Client: The target is a bacterial nucleotidyltransferase domain-containing protein.

Target sequence: MKSSAELDMVAGLADFLRSDENVIFAILFGSTAKGLSRKGSDLDVAISFREPPEGLEILAYIRSLSERAGRDVHLTILNSASALLRHQVMKYGRPITIKDRREYIGFREKTITDYQEYKYISGMNVYD

Starting nanobody, numbered sequentially along the chain: EVQLVESGGGLVQPGGSLRLSCAASGRTSSIFMMAWFRQAPGQEREFVAGILWDTGFTLYADSVRGRFTNSRDNSKNTLYLQMNSLRAEDTAVYYCAAKPPGSKYGPDVEESFNYWGQGTLVTVSS

Structure prediction before any mutation:
Amino acid sequence: MKSSAELDMVAGLADFLRSDENVIFAILFGSTAKGLSRKGSDLDVAISFREPPEGLEILAYIRSLSERAGRDVHLTILNSASALLRHQVMKYGRPITIKDRREYIGFREKTITDYQEYKYISGMNVYD
Amino acid sequence: EVQLVESGGGLVQPGGSLRLSCAASGRTSSIFMMAWFRQAPGQEREFVAGILWDTGFTLYADSVRGRFTNSRDNSKNTLYLQMNSLRAEDTAVYYCAAKPPGSKYGPDVEESFNYWGQGTLVTVSS
């Protein structure tokens, strides 16, 4: 009976991200995306930015997200994420804000290609 | 200025299925989130499932997870609730609700919804 509070938290976070002009799309992933949260659980949020934050801007943005969500947020900046991490976000993540669908579709397509290359290279390394 | 009309309720045997629809009209471009609530006789209204309109992100009440599927068709401004493996305790009037962006968010999810339909009755009985 507490899943409605979790929806409300996600909706408030999604609304915040929708209002931020620097956000292209945002994806909730990890255990919270699967509908399970415990005391002290972190929220995993992956964001694609127009201009990705750097240095102290990252910490400030994480704090803003955490204040909005009412719990600690782990931010993944998709603009520079590894092929493996991007694949995990796309496979297990669930978008909560999409402000440019063309950019989002392009990101999904590139992730598929990059992950297939990653598996090929990793498989070669495993054999010998 | 958003009107919601539910349909698809009826009588069904335990284990059966129904699909509810909620058609939205009016200023539907302002819909940010929609949800299903239900109220059984003598009970308080309870949350069933919710969806973020533009992404399709959904969450379910624990009592319906795995049995109910929330979905939407943006071209028809219609929210669907596919209800499978129905049980007697699913008997209720089902309500569709909607909220615009910038609404209040808090622990009482029902209070944050601005627009409500009239409800559709679902009866699960042998």

Consultant: All structures and binding effects here are computed, not measured.

Client: How does changing the binder's threonine 55 to valine alter target recognition?

Consultant: Predicted recognition is about the same. In CDR2, Thr55 packs against the target's strand from Pro95 to Ile98 and hydrogen-bonds to Pro95's backbone. Valine has a similar shape and keeps the packing without the bond, so the hydroxyl seems dispensable. The starting design remains the template.

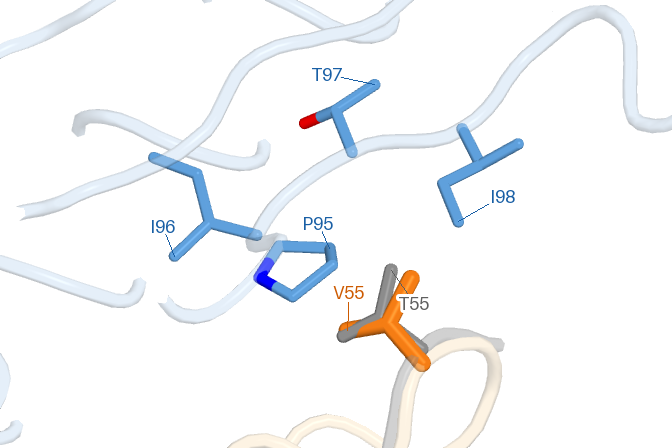
Threonine 55 to valine beside target Pro95 to Ile98, with the old side chain gray, the new orange and target residues blue. Here and below, any dashes link polar atoms that lie close in one sampled model; the text follows the consensus of the predictions, so the two can differ.

Client: Where does phenylalanine 57 to glutamine, with tyrosine 105 to phenylalanine, stand against the template?

Consultant: Far behind in predicted binding, with no reliable pose. In the template, CDR2's Phe57 rests on target Val10, Leu28, Arg94 and Ile96, while CDR3's Tyr105 lies along a target helix and hydrogen-bonds to Asp15. Glutamine puts a polar group on a largely hydrophobic patch, and phenylalanine removes the bonding hydroxyl. Either could contribute.

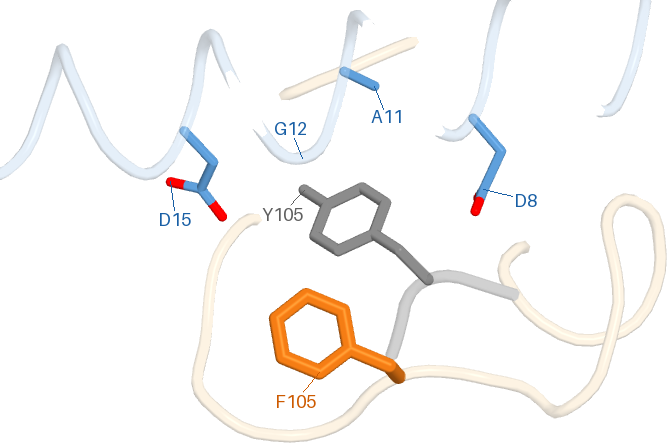
Tyrosine 105 to phenylalanine, overlaid on the earlier pose, near target Asp8, Ala11, Gly12 and Asp15.

Client: I'm worried proline 101 to valine might wreck binding. Should I be?

Consultant: Yes, binding is predicted to worsen. Pro101 in CDR3 sits against target Arg18, and the valine design has no dependable placement. Proline restricts the backbone, so it may hold the neighbouring binder Gly102 in position to hydrogen-bond with target Asp15.

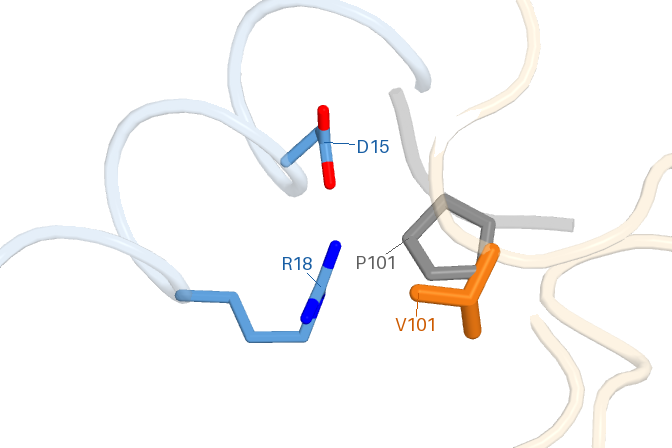
Proline 101 to valine near target Asp15 and Arg18.

Client: What do glycine 50 to histidine and phenylalanine 57 to tryptophan do to recognition?

Consultant: Predicted recognition worsens greatly, and the pose becomes uncertain. Gly50 in CDR2 only grazes target Leu7, while Phe57 already covers the patch around target Val10 and Ile96. Both edits add bulk, so crowding is plausible, though I can't separate their effects.

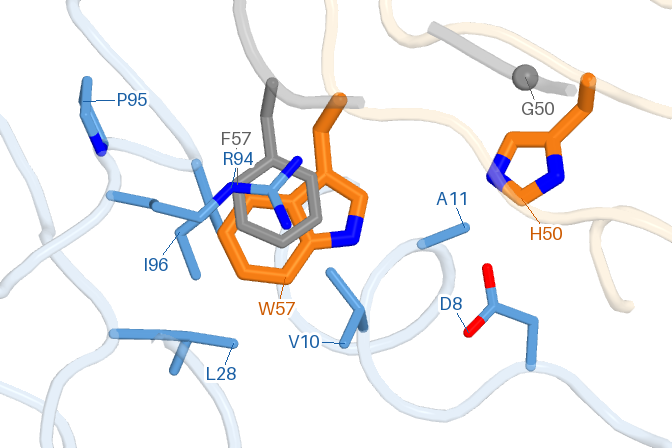
Glycine 50 to histidine and phenylalanine 57 to tryptophan near target Asp8, Val10, Ala11, Leu28 and Arg94 to Ile96.

Client: How does threonine 55 to valine, with proline 107 to glycine, compare with the template?

Consultant: It comes out ahead in predicted binding and becomes the template. Val55 again keeps the strand packing without the hydrogen bond. Neither proline nor glycine at CDR3 position 107 steadily touches the target. Elsewhere, binder Phe47 gains contact with target Ser3, and binder Lys99 loses its salt bridge to target Asp8. Valine alone made little difference, which points to glycine or the combination, perhaps through a loop freer to settle.

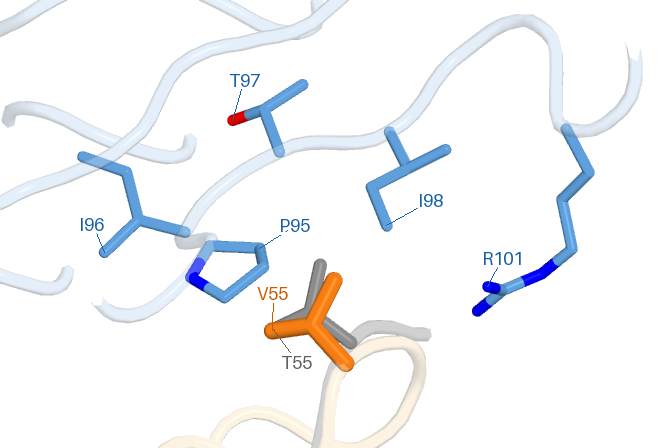
Threonine 55 to valine beside target Pro95 to Ile98 and Arg101.

Client: Should I fear for binding with tyrosine 105 to proline?

Consultant: No, the edit is predicted to enhance it, and this design becomes the template. Tyr105 packs on target Asp8, Ala11, Gly12 and Asp15 and hydrogen-bonds to Asp15, whereas proline makes no lasting contact. Binder Gly106 also loses its bond to target Asp8, and binder Phe32 and Phe47 shed some packing. However, binder Leu52 gains target Val10 and Ala14, and binder Glu46 reaches target Lys2. Proline may reshape CDR3 so that the rest of the binder seats better.

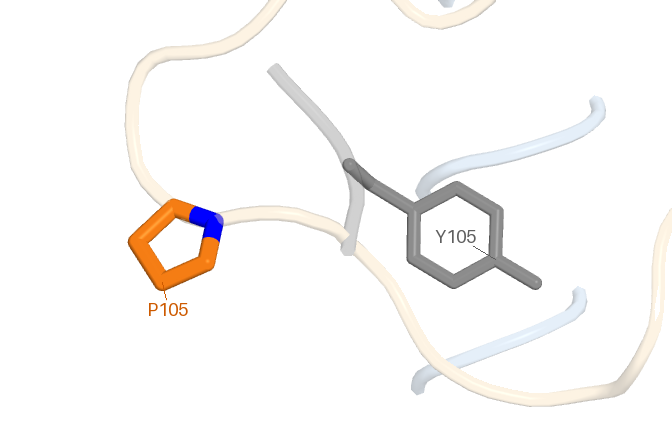
Tyrosine 105 to proline, with the old binder overlaid on the new pose and no target residue close enough to draw.

Client: On this template, how does proline 101 to valine affect recognition?

Consultant: Predicted recognition worsens. Valine still touches target Arg18, but target Asp15 loses both its salt bridge with binder Lys99 and its hydrogen bond with binder Gly102. Binder Val109 leaves target Ala11, and new packing near the target's N-terminus apparently doesn't compensate. That fits proline organising the loop.

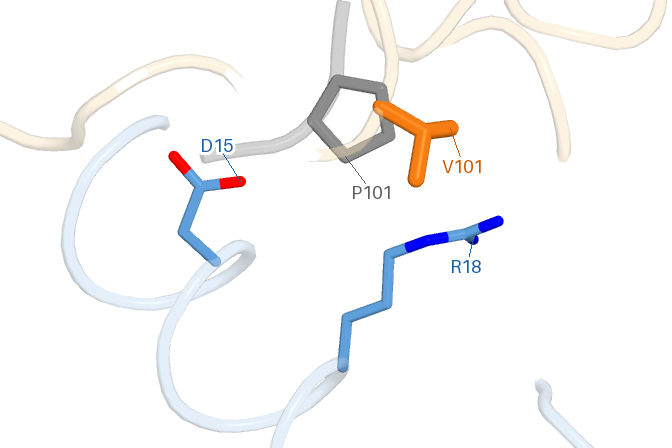
Proline 101 to valine beside target Asp15 and Arg18.

Client: Where does phenylalanine 32 to glycine, with leucine 52 to methionine, stand?

Consultant: Far behind the template in predicted binding, without a trustworthy pose. CDR1's Phe32 covers target Ala14, Asp15 and Arg18, and CDR2's Leu52 spans target Val10, Ala14 and Ile96. Glycine removes the ring's packing surface, while methionine trades a branched side chain for a more flexible one. Losing the ring is a plausible cause, but neither edit is isolated.

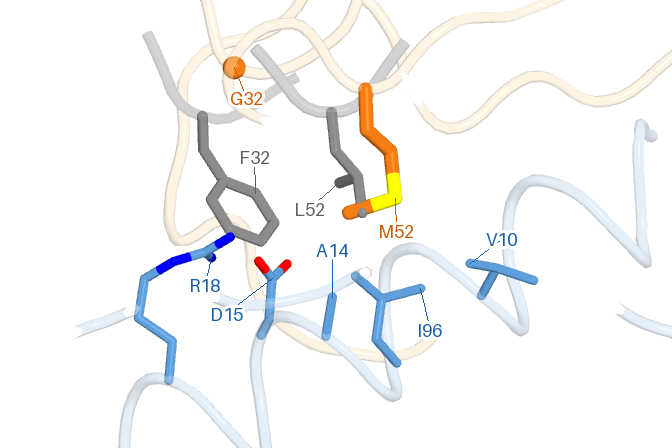
Phenylalanine 32 to glycine and leucine 52 to methionine near target Val10, Ala14, Asp15, Arg18 and Ile96.

Client: Could phenylalanine 32 to tyrosine, with aspartate 108 to serine, hurt binding?

Consultant: Yes, binding is predicted to worsen greatly. Tyr32 keeps packing on target Ala14 and Arg18 and hydrogen-bonds to Ala14's backbone, but no longer packs on Asp15. In CDR3, Ser108 removes a negative charge near target Asp8 and only brushes that residue. Binder Thr58 gains a bond to target Arg94, while binder Glu46 leaves target Lys2. Much of this looks favourable, so the contacts don't explain so large a drop.

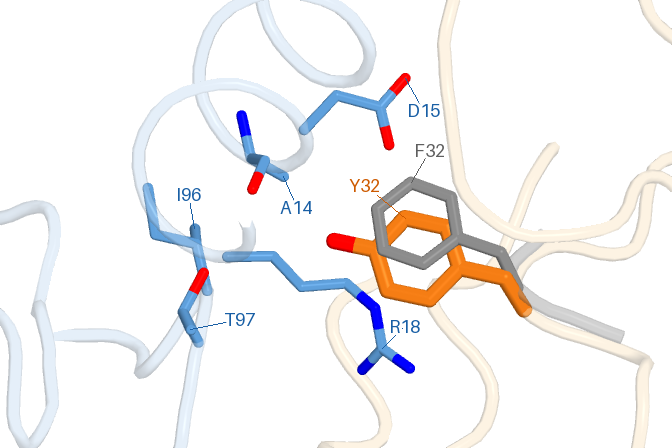
Phenylalanine 32 to tyrosine near target Ala14, Asp15, Arg18, Ile96 and Thr97.

Client: How do phenylalanine 57 to tryptophan and leucine 59 to histidine alter recognition?

Consultant: Predicted recognition is far poorer, and no convincing pose emerges. Leu59 in CDR2 lies on target Glu6, Leu7 and Val10, sharing Val10 with binder Phe57. Histidine is more polar and tryptophan larger, so either could disturb this cluster. Both designs with Trp57 fare badly, but each carries another edit.

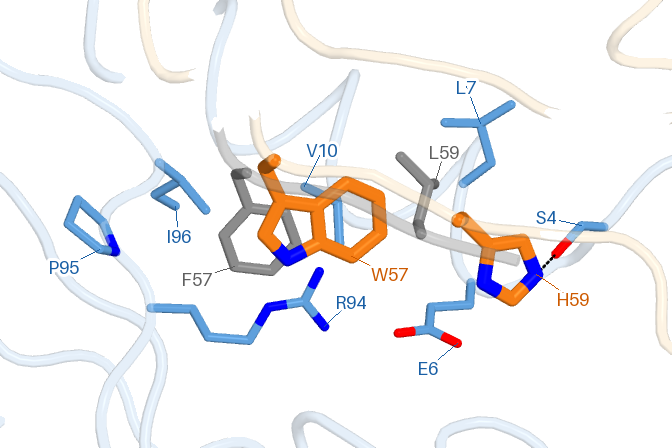
Phenylalanine 57 to tryptophan and leucine 59 to histidine near target Ser4, Glu6, Leu7, Val10 and Arg94 to Ile96.

Client: Where does proline 101 to leucine, with aspartate 108 to arginine, land relative to the template?

Consultant: Behind it in predicted binding. Leucine keeps the contact with target Arg18, but binder Gly102 loses its bond to target Asp15, as it does with valine. Arginine could in principle pair with target Asp8, yet makes no steady contact. Losing proline may again unsettle the loop, though arginine's share is unknown.

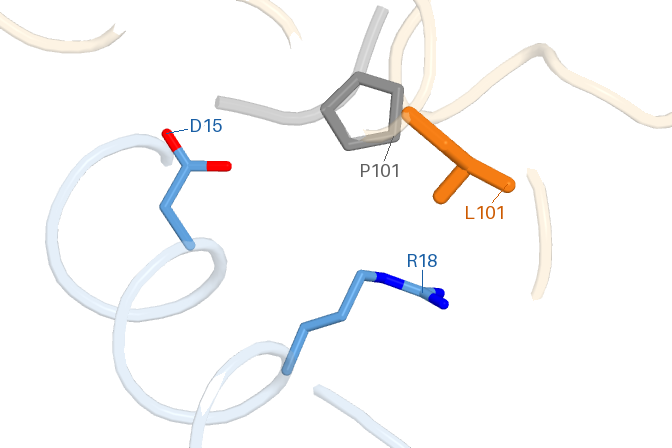
Proline 101 to leucine beside target Asp15 and Arg18.

Client: Should leucine 59 to methionine, with valine 109 to leucine, worry me?

Consultant: No, predicted binding is about the same, and the template stays. Met59 keeps leucine's contacts with target Glu6, Leu7 and Val10. In CDR3, Val109 touches target Leu7, Asp8 and Ala11, while Leu109 retains only Leu7. Both positions seem to tolerate these hydrophobic swaps, at least together.

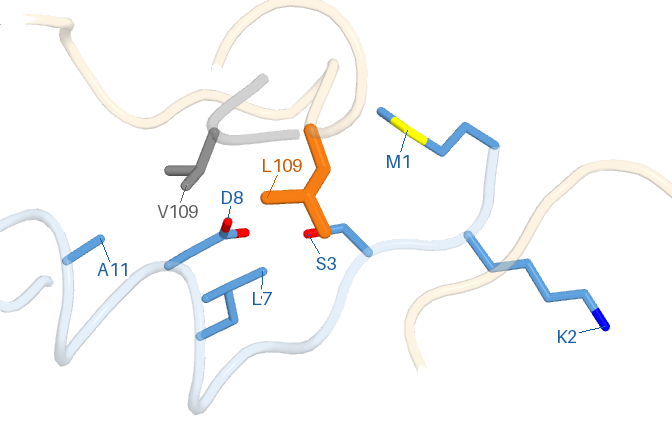
Valine 109 to leucine near target Met1 to Ser3, Leu7, Asp8 and Ala11.

Client: What does phenylalanine 57 to tyrosine do to recognition?

Consultant: Predicted recognition is essentially unchanged, so the template keeps phenylalanine. Tyrosine preserves the ring's packing and adds hydrogen bonds to target Arg94 and the backbone of target Ala33, while binder Glu46 loses target Lys2. The new bonds may only repay the cost of taking a hydroxyl out of water.

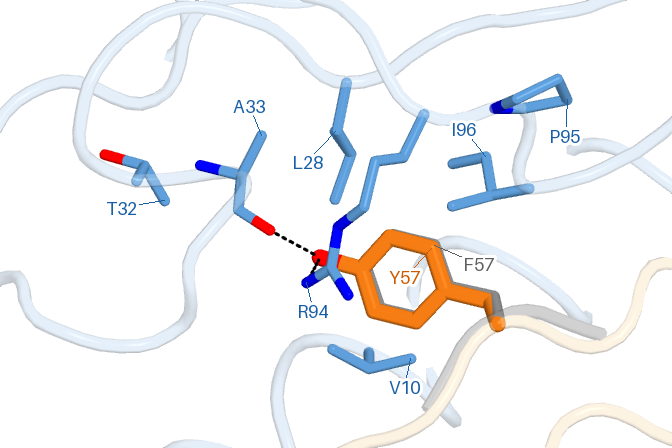
Phenylalanine 57 to tyrosine among target Val10, Leu28, Thr32, Ala33 and Arg94 to Ile96.

Client: How does glutamate 110 to proline compare with the template?

Consultant: It falls far behind in predicted binding. Glu110 in CDR3 touches target Met1, and proline loses that contact. Binder Arg65 also loses its salt bridge to target Glu6, binder Leu52 leaves target Val10, and binder Glu46 leaves target Lys2, although binder Asp54 gains a salt bridge to target Arg18. Such scattered changes suggest that proline distorts the loop and shifts the whole binder.

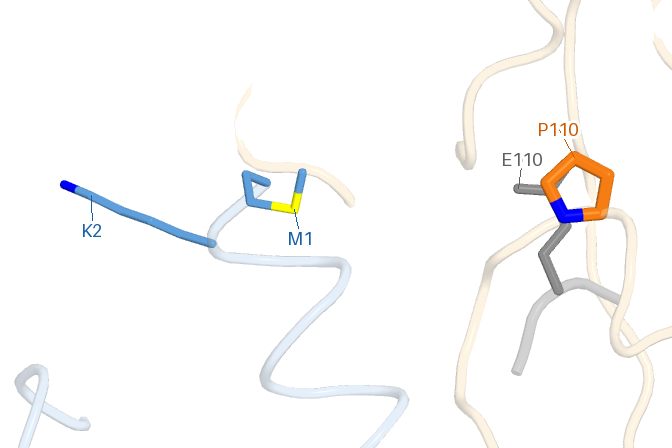
Glutamate 110 to proline near target Met1 and Lys2.

Client: Is threonine 58 to lysine a threat to binding?

Consultant: No, it is predicted to leave binding about the same, and the template stays. This CDR2 position hydrogen-bonds to target Arg94 through its backbone, which lysine can do equally well.

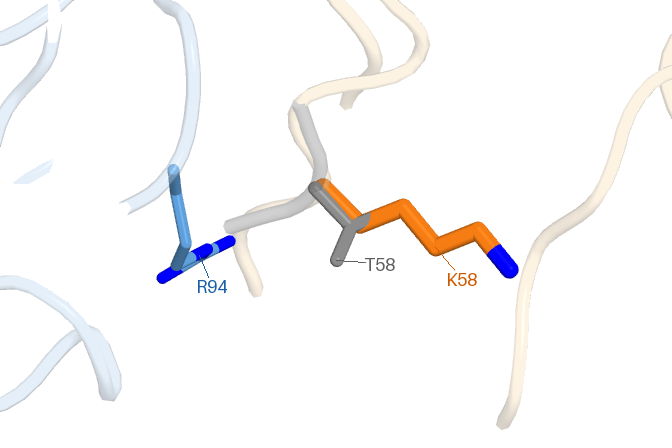
Threonine 58 to lysine beside target Arg94.

Client: Which design is best overall?

Consultant: The one carrying threonine 55 to valine, tyrosine 105 to proline and proline 107 to glycine. Its predicted binding is far better than the starting design's, with moderate confidence in the modelled interface.

Final sequence: EVQLVESGGGLVQPGGSLRLSCAASGRTSSIFMMAWFRQAPGQEREFVAGILWDVGFTLYADSVRGRFTNSRDNSKNTLYLQMNSLRAEDTAVYYCAAKPPGSKPGGDVEESFNYWGQGTLVTVSS

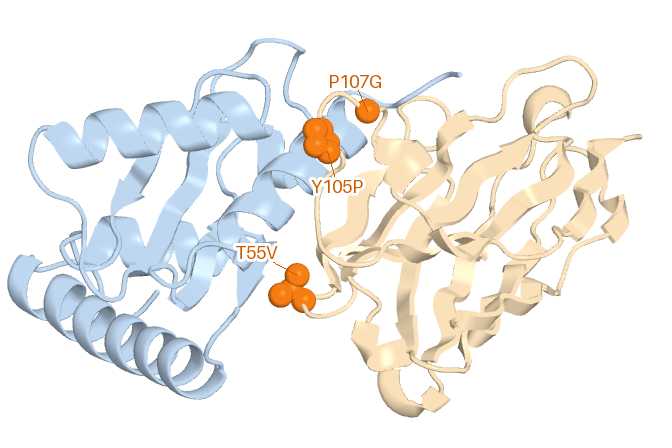
The final complex, with the target pale blue, the binder pale orange and side chains that differ from the start as orange spheres.

Client: What does this target want from a binder?

Consultant: The predictions favour hydrophobic cover of the target's helix around Leu7, Val10 and Ala14, and of the nearby strand around Ile96. On the binder, that means phenylalanine at 32, leucine at 52, phenylalanine or tyrosine at 57, and leucine or methionine at 59. Position 55 accepts valine or threonine, and 58 contributes through its backbone.

In CDR3, they favour Pro101, with Lys99 and Gly102 engaging target Asp15, and an aliphatic side chain at 109. Pro105 and Gly107 probably help through loop shape, since neither steadily touches the target.

They disfavour replacing Pro101 or putting proline at 110. Glutamine or tryptophan at 57, histidine at 50 or 59, and replacements of Phe32 or Asp108 also look risky, though these appear only in paired edits. Extra hydrogen bonds or relief of a charge repulsion do not guarantee better predicted binding.